Side-chain changes in a minibinder against a YceI-like protein

A tryptophan on a target helix was the landmark of this site, with nonpolar side chains and a basic loop nearby. The target was a lipid/polyisoprenoid-binding YceI-like domain-containing protein from Bacteroidota, and its partner was a helical, 78-residue minibinder. Nothing was measured experimentally; all structures and binding effects were computational predictions.

Target sequence: MKFQIAIVLLIFSNFLAKAQSNIQISSADVSFVFVNNDVEGTLEGFTSESVLDFDQIENSKLKGSVNVETISTGNSVRNWSLRRGKYFDVDNFPKINFESSSVRQEGDIITVNGKLTIKDVTKDITFSFERNNKQLVGKTTLYSSDYGINIKSDREKNKVLVKLVFQLK

Starting binder sequence: MDPEVAELLDNFVENDPFLRERRDTVFGDPAALARLDELVQEELDGYRAAGDSGLLTGEIVRLLEGALEVVRAARAAA

The predicted pose of the binder on its target:
């Protein structure tokens, strides 16, 4: 009886440790700013296959997408124009996709390297995340013209700040 | 009609409850055309007031001007 109780407790402890080290993302707020114009926007339809291991962060995988058709800048005509073939071309490229290649942590900063796909262009990008309890806040900078979305001819005028706010299970 | 202008006008129709309920008859209904004229003109005035600082403003102004021309031609023919 004592030996069987000890075996059960050991097995139960191992299951609890694994469950805590495989944290999933339950929801996301995806927002951006077109810096040159000071135009804020959001993207919805977030889906994720991400698994986060805060005990061994390098084992984490971030993989997710958003639906580009949901792009919202607070003006219906601008939203419509951004969805057109000249810009995001939603009819041909309905999703923006990200898949991590490495995750590391130094102090409070979690650095995620991976590949971002917008339209038919895939590029390496780095997100910097900070964890606040059950919330993971990530930021990056990109240039929409690098993905064939040319708002202005000057590359610097196509700068976009991206913010991700993940809720953790 | 320019396909882009037609798509822009459809965007106005789908985003206004009065027009959305009348989507099949807009260009034969004087009240619907008057509402569409008002919406297009309001957007055009807003974009013109914002100037070159707005996102996609120059292109949107040209498309709104084309849309307004189409709507006003339809009103004159009614």
């Amino acid at each position: 009886m004592k030996f069987q109780i000890a075996i059960v407790l050991l097995i139960f402890s191992n299951f609890l440790a694994k469950a805590q080290s495989n944290i999933q993302i339950s929801s996301a707020d995806v927002s951006f700013v077109f810096v040159n114009n000071d135009v804020e926007g959001t993207l919805e339809g977030f889906t994720s296959e991400s698994v986060l291991d805060f005990d061994q962060i390098e084992n984490s995988k971030l993989k997710g997408s958003v639906n580009v058709e949901t792009i919202s800048t607070g003006n219906s005509v601008r939203n419509w124009s951004l969805r057109r073939g000249k810009y995001f071309d939603v009819d041909n490229f309905p999703k923006i996709n990200f898949e991590s290649s490495s995750v590391r942590q130094e102090g409070d900063i979690i650095t995620v390297n991976g590949k971002l796909t917008i339209k038919d262009v895939t590029k390496d990008i780095t997100f910097s995340f900070e964890r606040n309890n059950k919330q993971l806040v990530g930021k990056t900078t990109l240039y929409s013209s690098d993905y064939g979305i040319n708002i202005k001819s000057d590359r610097e005028k196509n700068k976009v700040l991206v913010k991700l706010v993940f809720q953790l299970k | 009609m320019d396909p882009e202008v037609a798509e822009l006008l459809d965007n106005f129709v789908e985003n206004d409850p009065f027009l959305r309920e009348r989507r099949d008859t807009v260009f034969g209904d004087p009240a619907a055309l008057a509402r569409l004229d008002e919406l297009v003109q309001e957007e055009l005035d807003g974009y013109r007031a914002a100037g070159d600082s707005g996102l996609l403003t120059g292109e949107i102004v040209r498309l709104l001007e084309g849309a307004l021309e189409v709507v006003r031609a339809a009103r004159a023919a009614a």

The binder met the target through helices 1, 3 and 4 and the loop preceding helix 4. Each candidate was made from, and compared with, the reference: the best design up to that point, initially the starting sequence.

1. L8S changed a leucine in binder helix 1 that lay against target V77 and W80. The modelled interface deteriorated sharply, and the change was dropped. The binder could not be placed with confidence, leaving no reliable new contacts to interpret. A polar hydroxyl may have been poorly suited to this nonpolar spot, or serine may have weakened the helix.

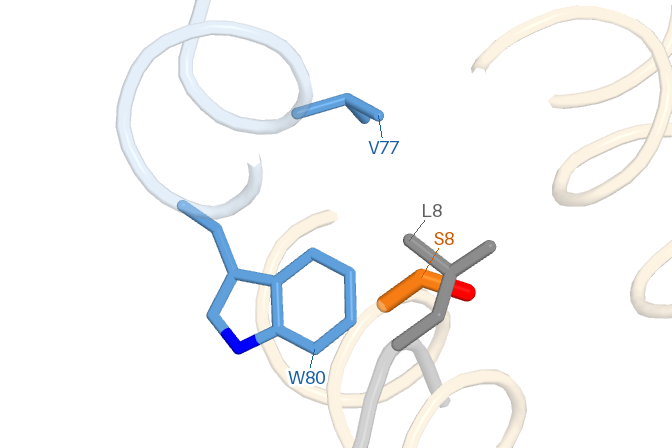
Binder change L8S beside target V77 and W80, with the old side chain in gray, the new one in orange and target residues in blue. The close-ups each come from a single predicted structure, whose polar contacts are dashed; the description keeps to bonds found in a majority of the models.

2. N15S shortened a helix 1 asparagine that only grazed target S76. The modelled interaction stayed about the same, so the reference stood. Serine made no consistent target contact, and binder N11 lost its hydrogen bond to the S76 backbone. This edge of the interface probably contributed little.

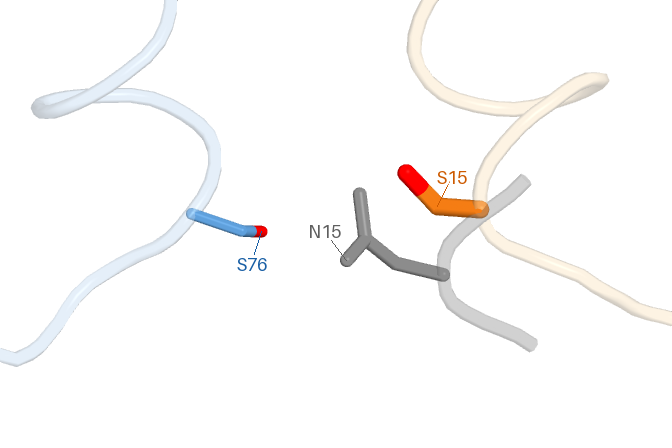
Binder change N15S, shown with target S76.

3. Y47F removed the hydroxyl from a helix 3 tyrosine that rested on target N75 and hydrogen-bonded to it. The change was predicted to stabilize the complex, and this candidate became the reference. Phenylalanine gave up the hydrogen bond but touched both N75 and V77 of the target. Added nonpolar contact plausibly outweighed a bond that had to compete with water.

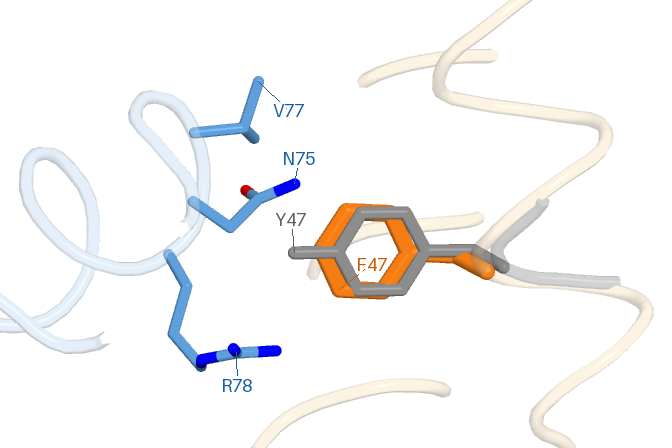
Binder change Y47F near target N75, V77 and R78.

4. N11D put a negative charge in helix 1, where asparagine had hydrogen-bonded to the backbone of target S76 and leaned on W80. Predicted stability was essentially unchanged, and N11 was retained. Aspartate still touched W80, but the hydrogen bond disappeared, as did the contact between binder L8 and target V77. As in candidate 2, the bond to S76 appeared dispensable.

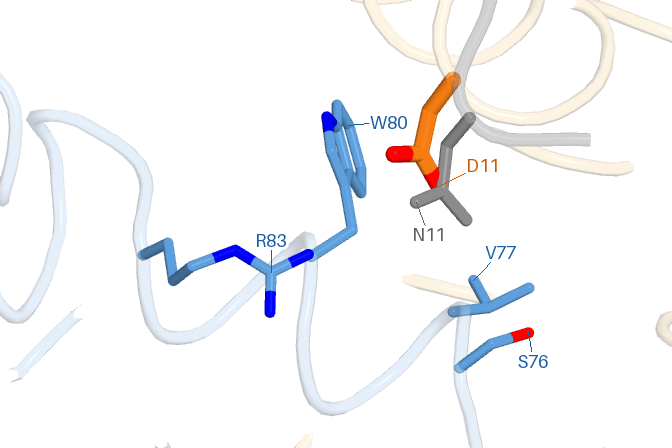
Binder change N11D with target S76, V77, W80 and R83.

5. E59D shortened a helix 4 glutamate that formed salt bridges with target R84 and K86, lay against K86 and Y87, and hydrogen-bonded to Y87. The modelled interface improved, and D59 was carried forward. Aspartate preserved all of these interactions except the packing against Y87. With one fewer methylene, it may have paid a smaller cost in flexibility to hold its charge by the basic loop.

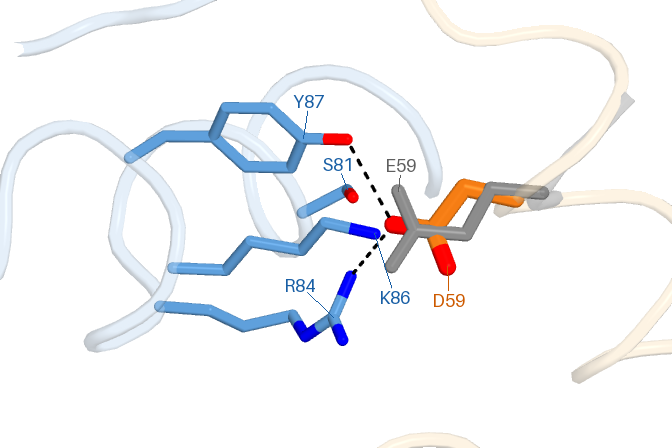
Binder change E59D among target S81, R84, K86 and Y87.

6. E43Q neutralized a helix 3 glutamate that hydrogen-bonded to target N75 and touched V77. There was no appreciable shift in the modelled interaction, and the reference kept E43. Glutamine reproduced both contacts, suggesting that length and hydrogen bonding mattered more here than charge.

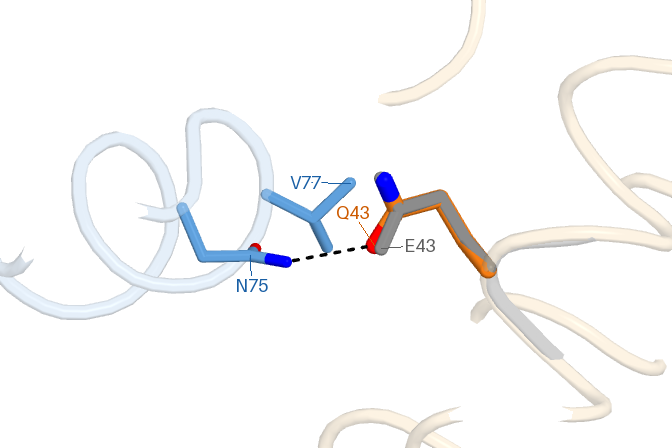
Binder change E43Q beside target N75 and V77.

7. N15Q lengthened the helix 1 asparagine that brushed target S76. The modelled interface held roughly steady, and the change was not adopted. Glutamine reached far enough to settle against S76. Since neither serine nor glutamine made a clear difference, binder position 15 seemed peripheral.

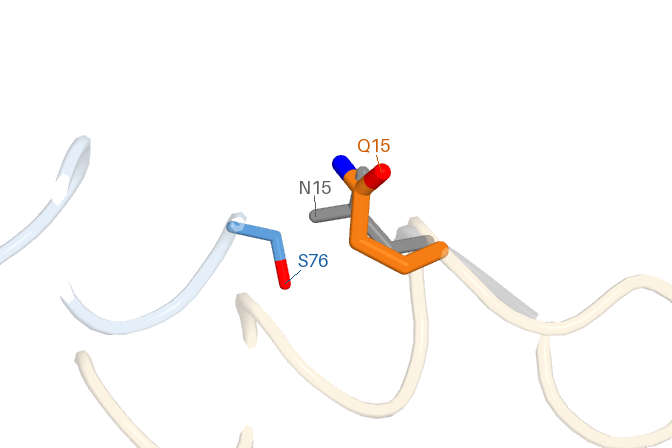
Binder change N15Q, shown with target S76.

8. L55Y and L56W placed aromatic rings in the binder loop. L55 had contacted target F34, N37, V39, R78 and I151, while L56 had contacted S81, L82, Y87 and I151. The modelled interaction got weaker, so both leucines stayed. W56 touched target V39, R78, L82, Y87 and I151 and hydrogen-bonded to S81 and, backbone to backbone, to I151. Y55, however, touched only I151 and K152. Binder S53 and G54 lost their backbone hydrogen bonds to target N37, although binder D52 bonded to it instead. The larger rings probably disturbed the seating of the loop, but neither change was tested alone.

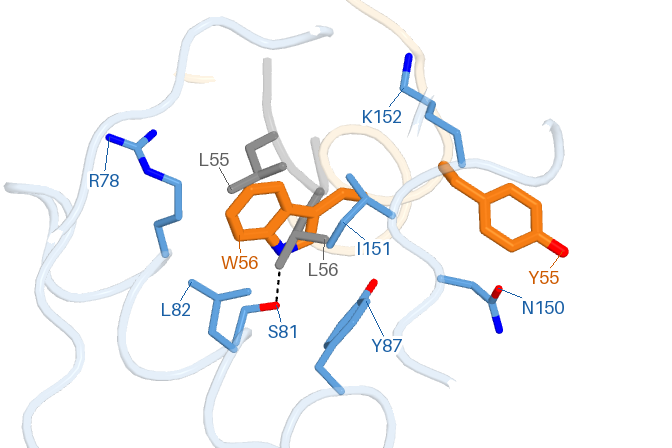
Binder changes L55Y and L56W with target R78, S81, L82, Y87, N150, I151 and K152.

9. E4D and D59P altered two binder acids. E4, in helix 1, had formed a salt bridge with target R84, and D59 had paired with R84 and K86 and hydrogen-bonded to Y87. Together the changes were predicted to destabilize the complex severely, and both were discarded. D4 maintained its salt bridge, whereas P59 scarcely reached K86 and Y87, and binder L56 lost contact with target S81. Proline was the likelier cause, since it lacks a charge and can distort a helix, though its effect was not isolated.

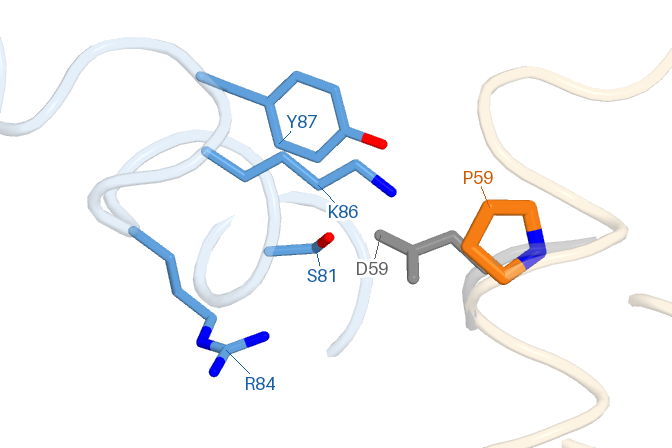
Binder change D59P near target S81, R84, K86 and Y87.

10. L56I and D59T introduced side chains that branch close to the backbone. Binder L56 had nestled among target S81, L82, Y87 and I151, and D59 had engaged R84, K86 and Y87. A large deterioration of the modelled interface followed, leaving the reference in place. I56 kept the leucine's partners and added R78, while T59 hydrogen-bonded to K86 and Y87 without salt bridges. Read alongside candidate 9, this suggested that position 59 needed its charge, although the shape of isoleucine could also have contributed.

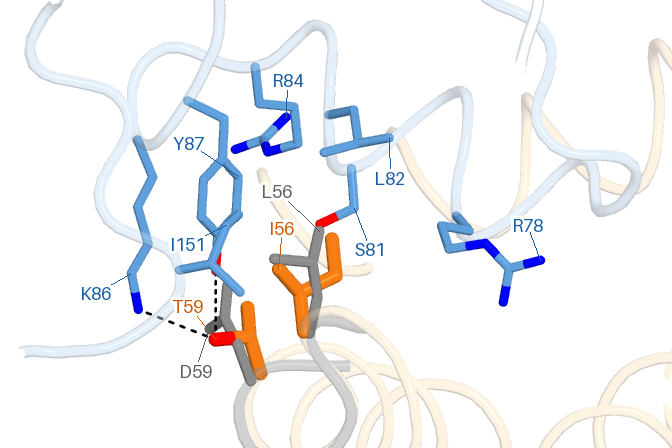
Binder changes L56I and D59T with target R78, S81, L82, R84, K86, Y87 and I151.

11. E7S in helix 1 and L63H in helix 4 replaced two residues that both rested on target W80. The modelled interaction got stronger, and the pair entered the reference. Both new residues still touched W80, and S7 also hydrogen-bonded to it. Binder D59 stopped packing against target K86 but kept the salt bridge. Tryptophan offers both a broad ring and a polar NH, so a histidine ring and a small hydroxyl may have complemented it well. The gain could not be assigned to either change alone.

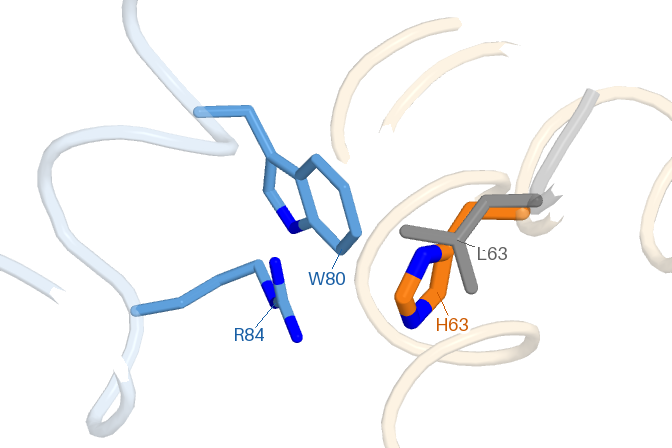
Binder change L63H beside target W80 and R84.

12. L56E and I60L came together. The loop leucine had touched target S81, L82, Y87 and I151, and I60, in helix 4, had lain against R78 and S81. The modelled interface deteriorated greatly, and neither change was kept. E56 left the leucine's partners for a salt bridge with K86, L60 shifted to V77 and W80, and binder L55 lost touch with target N37 and V39. The new salt bridge apparently could not repay the lost nonpolar packing, though the shift at position 60 may have shared the blame.

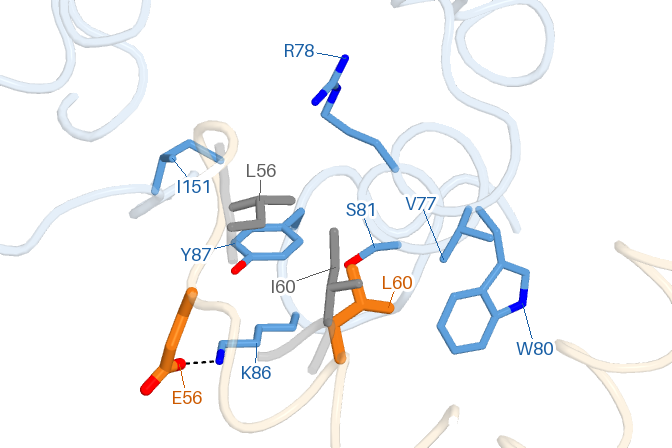
Binder changes L56E and I60L with target V77, R78, W80, S81, K86, Y87 and I151.

13. S7F enlarged the binder serine that touched and hydrogen-bonded to target W80, and I60S shrank the isoleucine lying against target R78 and S81. This candidate's modelled interaction was much weaker, and it was set aside. F7 contacted V77 and W80 without the hydrogen bond, while S60 only skimmed V77 and S81. Binder L8 lost its contacts with V77 and W80, and binder E4 its salt bridge to R84. Crowding at position 7, a gap at position 60, or both could have been responsible.

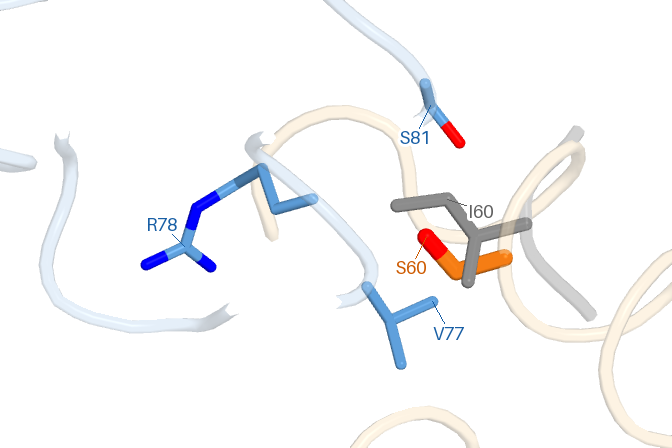
Binder change I60S near target V77, R78 and S81.

14. L8A trimmed the binder leucine lying on target V77 and W80, and S53D replaced a loop serine whose backbone hydrogen-bonded to target N37. Predicted stability hardly moved, so the reference remained. A8 still touched W80, and D53 only grazed N37 and V39. Binder G54 switched its backbone hydrogen bond from N37 to R78, while binder D52 gained a backbone hydrogen bond to N37 and a salt bridge with target K152. Unlike the serine of candidate 1, alanine is nonpolar and favors helices, which may explain why it was tolerated. Alternatively, the new loop contacts may have offset a loss.

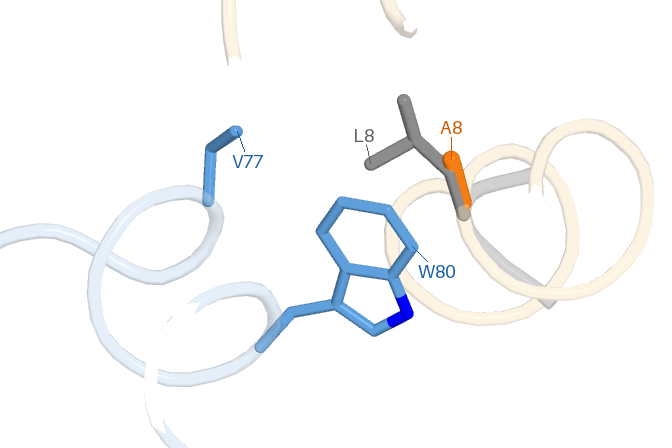
Binder change L8A beside target V77 and W80.

15. L56M exchanged the loop leucine that sat among target S81, L82, Y87 and I151. The modelled interface neither improved nor deteriorated noticeably, and leucine was retained. Methionine reached the same residues, suggesting that this pocket accepted a flexible nonpolar side chain of similar size.

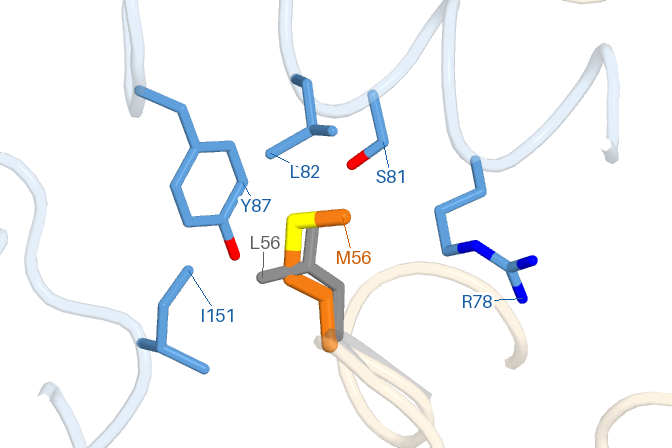
Binder change L56M among target R78, S81, L82, Y87 and I151.

The best design overall was candidate 11, which carried E7S, Y47F, E59D and L63H. Its modelled interaction was far stronger than that of the starting binder, and its interface was predicted with confidence.

Final binder sequence: MDPEVASLLDNFVENDPFLRERRDTVFGDPAALARLDELVQEELDGFRAAGDSGLLTGDIVRHLEGALEVVRAARAAA

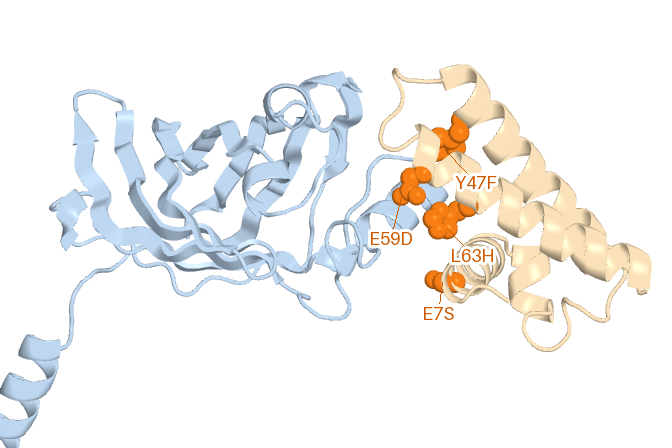
The final complex, with the target in pale blue, the binder in pale orange and the side chains that differ from the start as orange spheres.

Against this target, the predictions favored medium-sized nonpolar side chains at binder positions 55, 56 and 60. L55 covered the patch around target F34, V39 and I151, leucine or methionine at 56 fitted beside L82 and Y87, and I60 lay against R78 and S81. At the target's basic loop they favored an acid at binder position 59, aspartate over glutamate, with binder E4 also pairing with R84.

Around target W80, the preferred binder combination was S7 with H63, alongside a nonpolar residue at position 8. Near target N75 and V77, phenylalanine was favored over tyrosine at binder position 47, while positions 11, 15 and 43 tolerated the polar alternatives tried. The predictions argued against serine at 8 and, on the evidence of paired changes only, against bulky aromatics at 55 and 56, a charge at 56, loss of the acid at 59, and phenylalanine at 7 combined with serine at 60.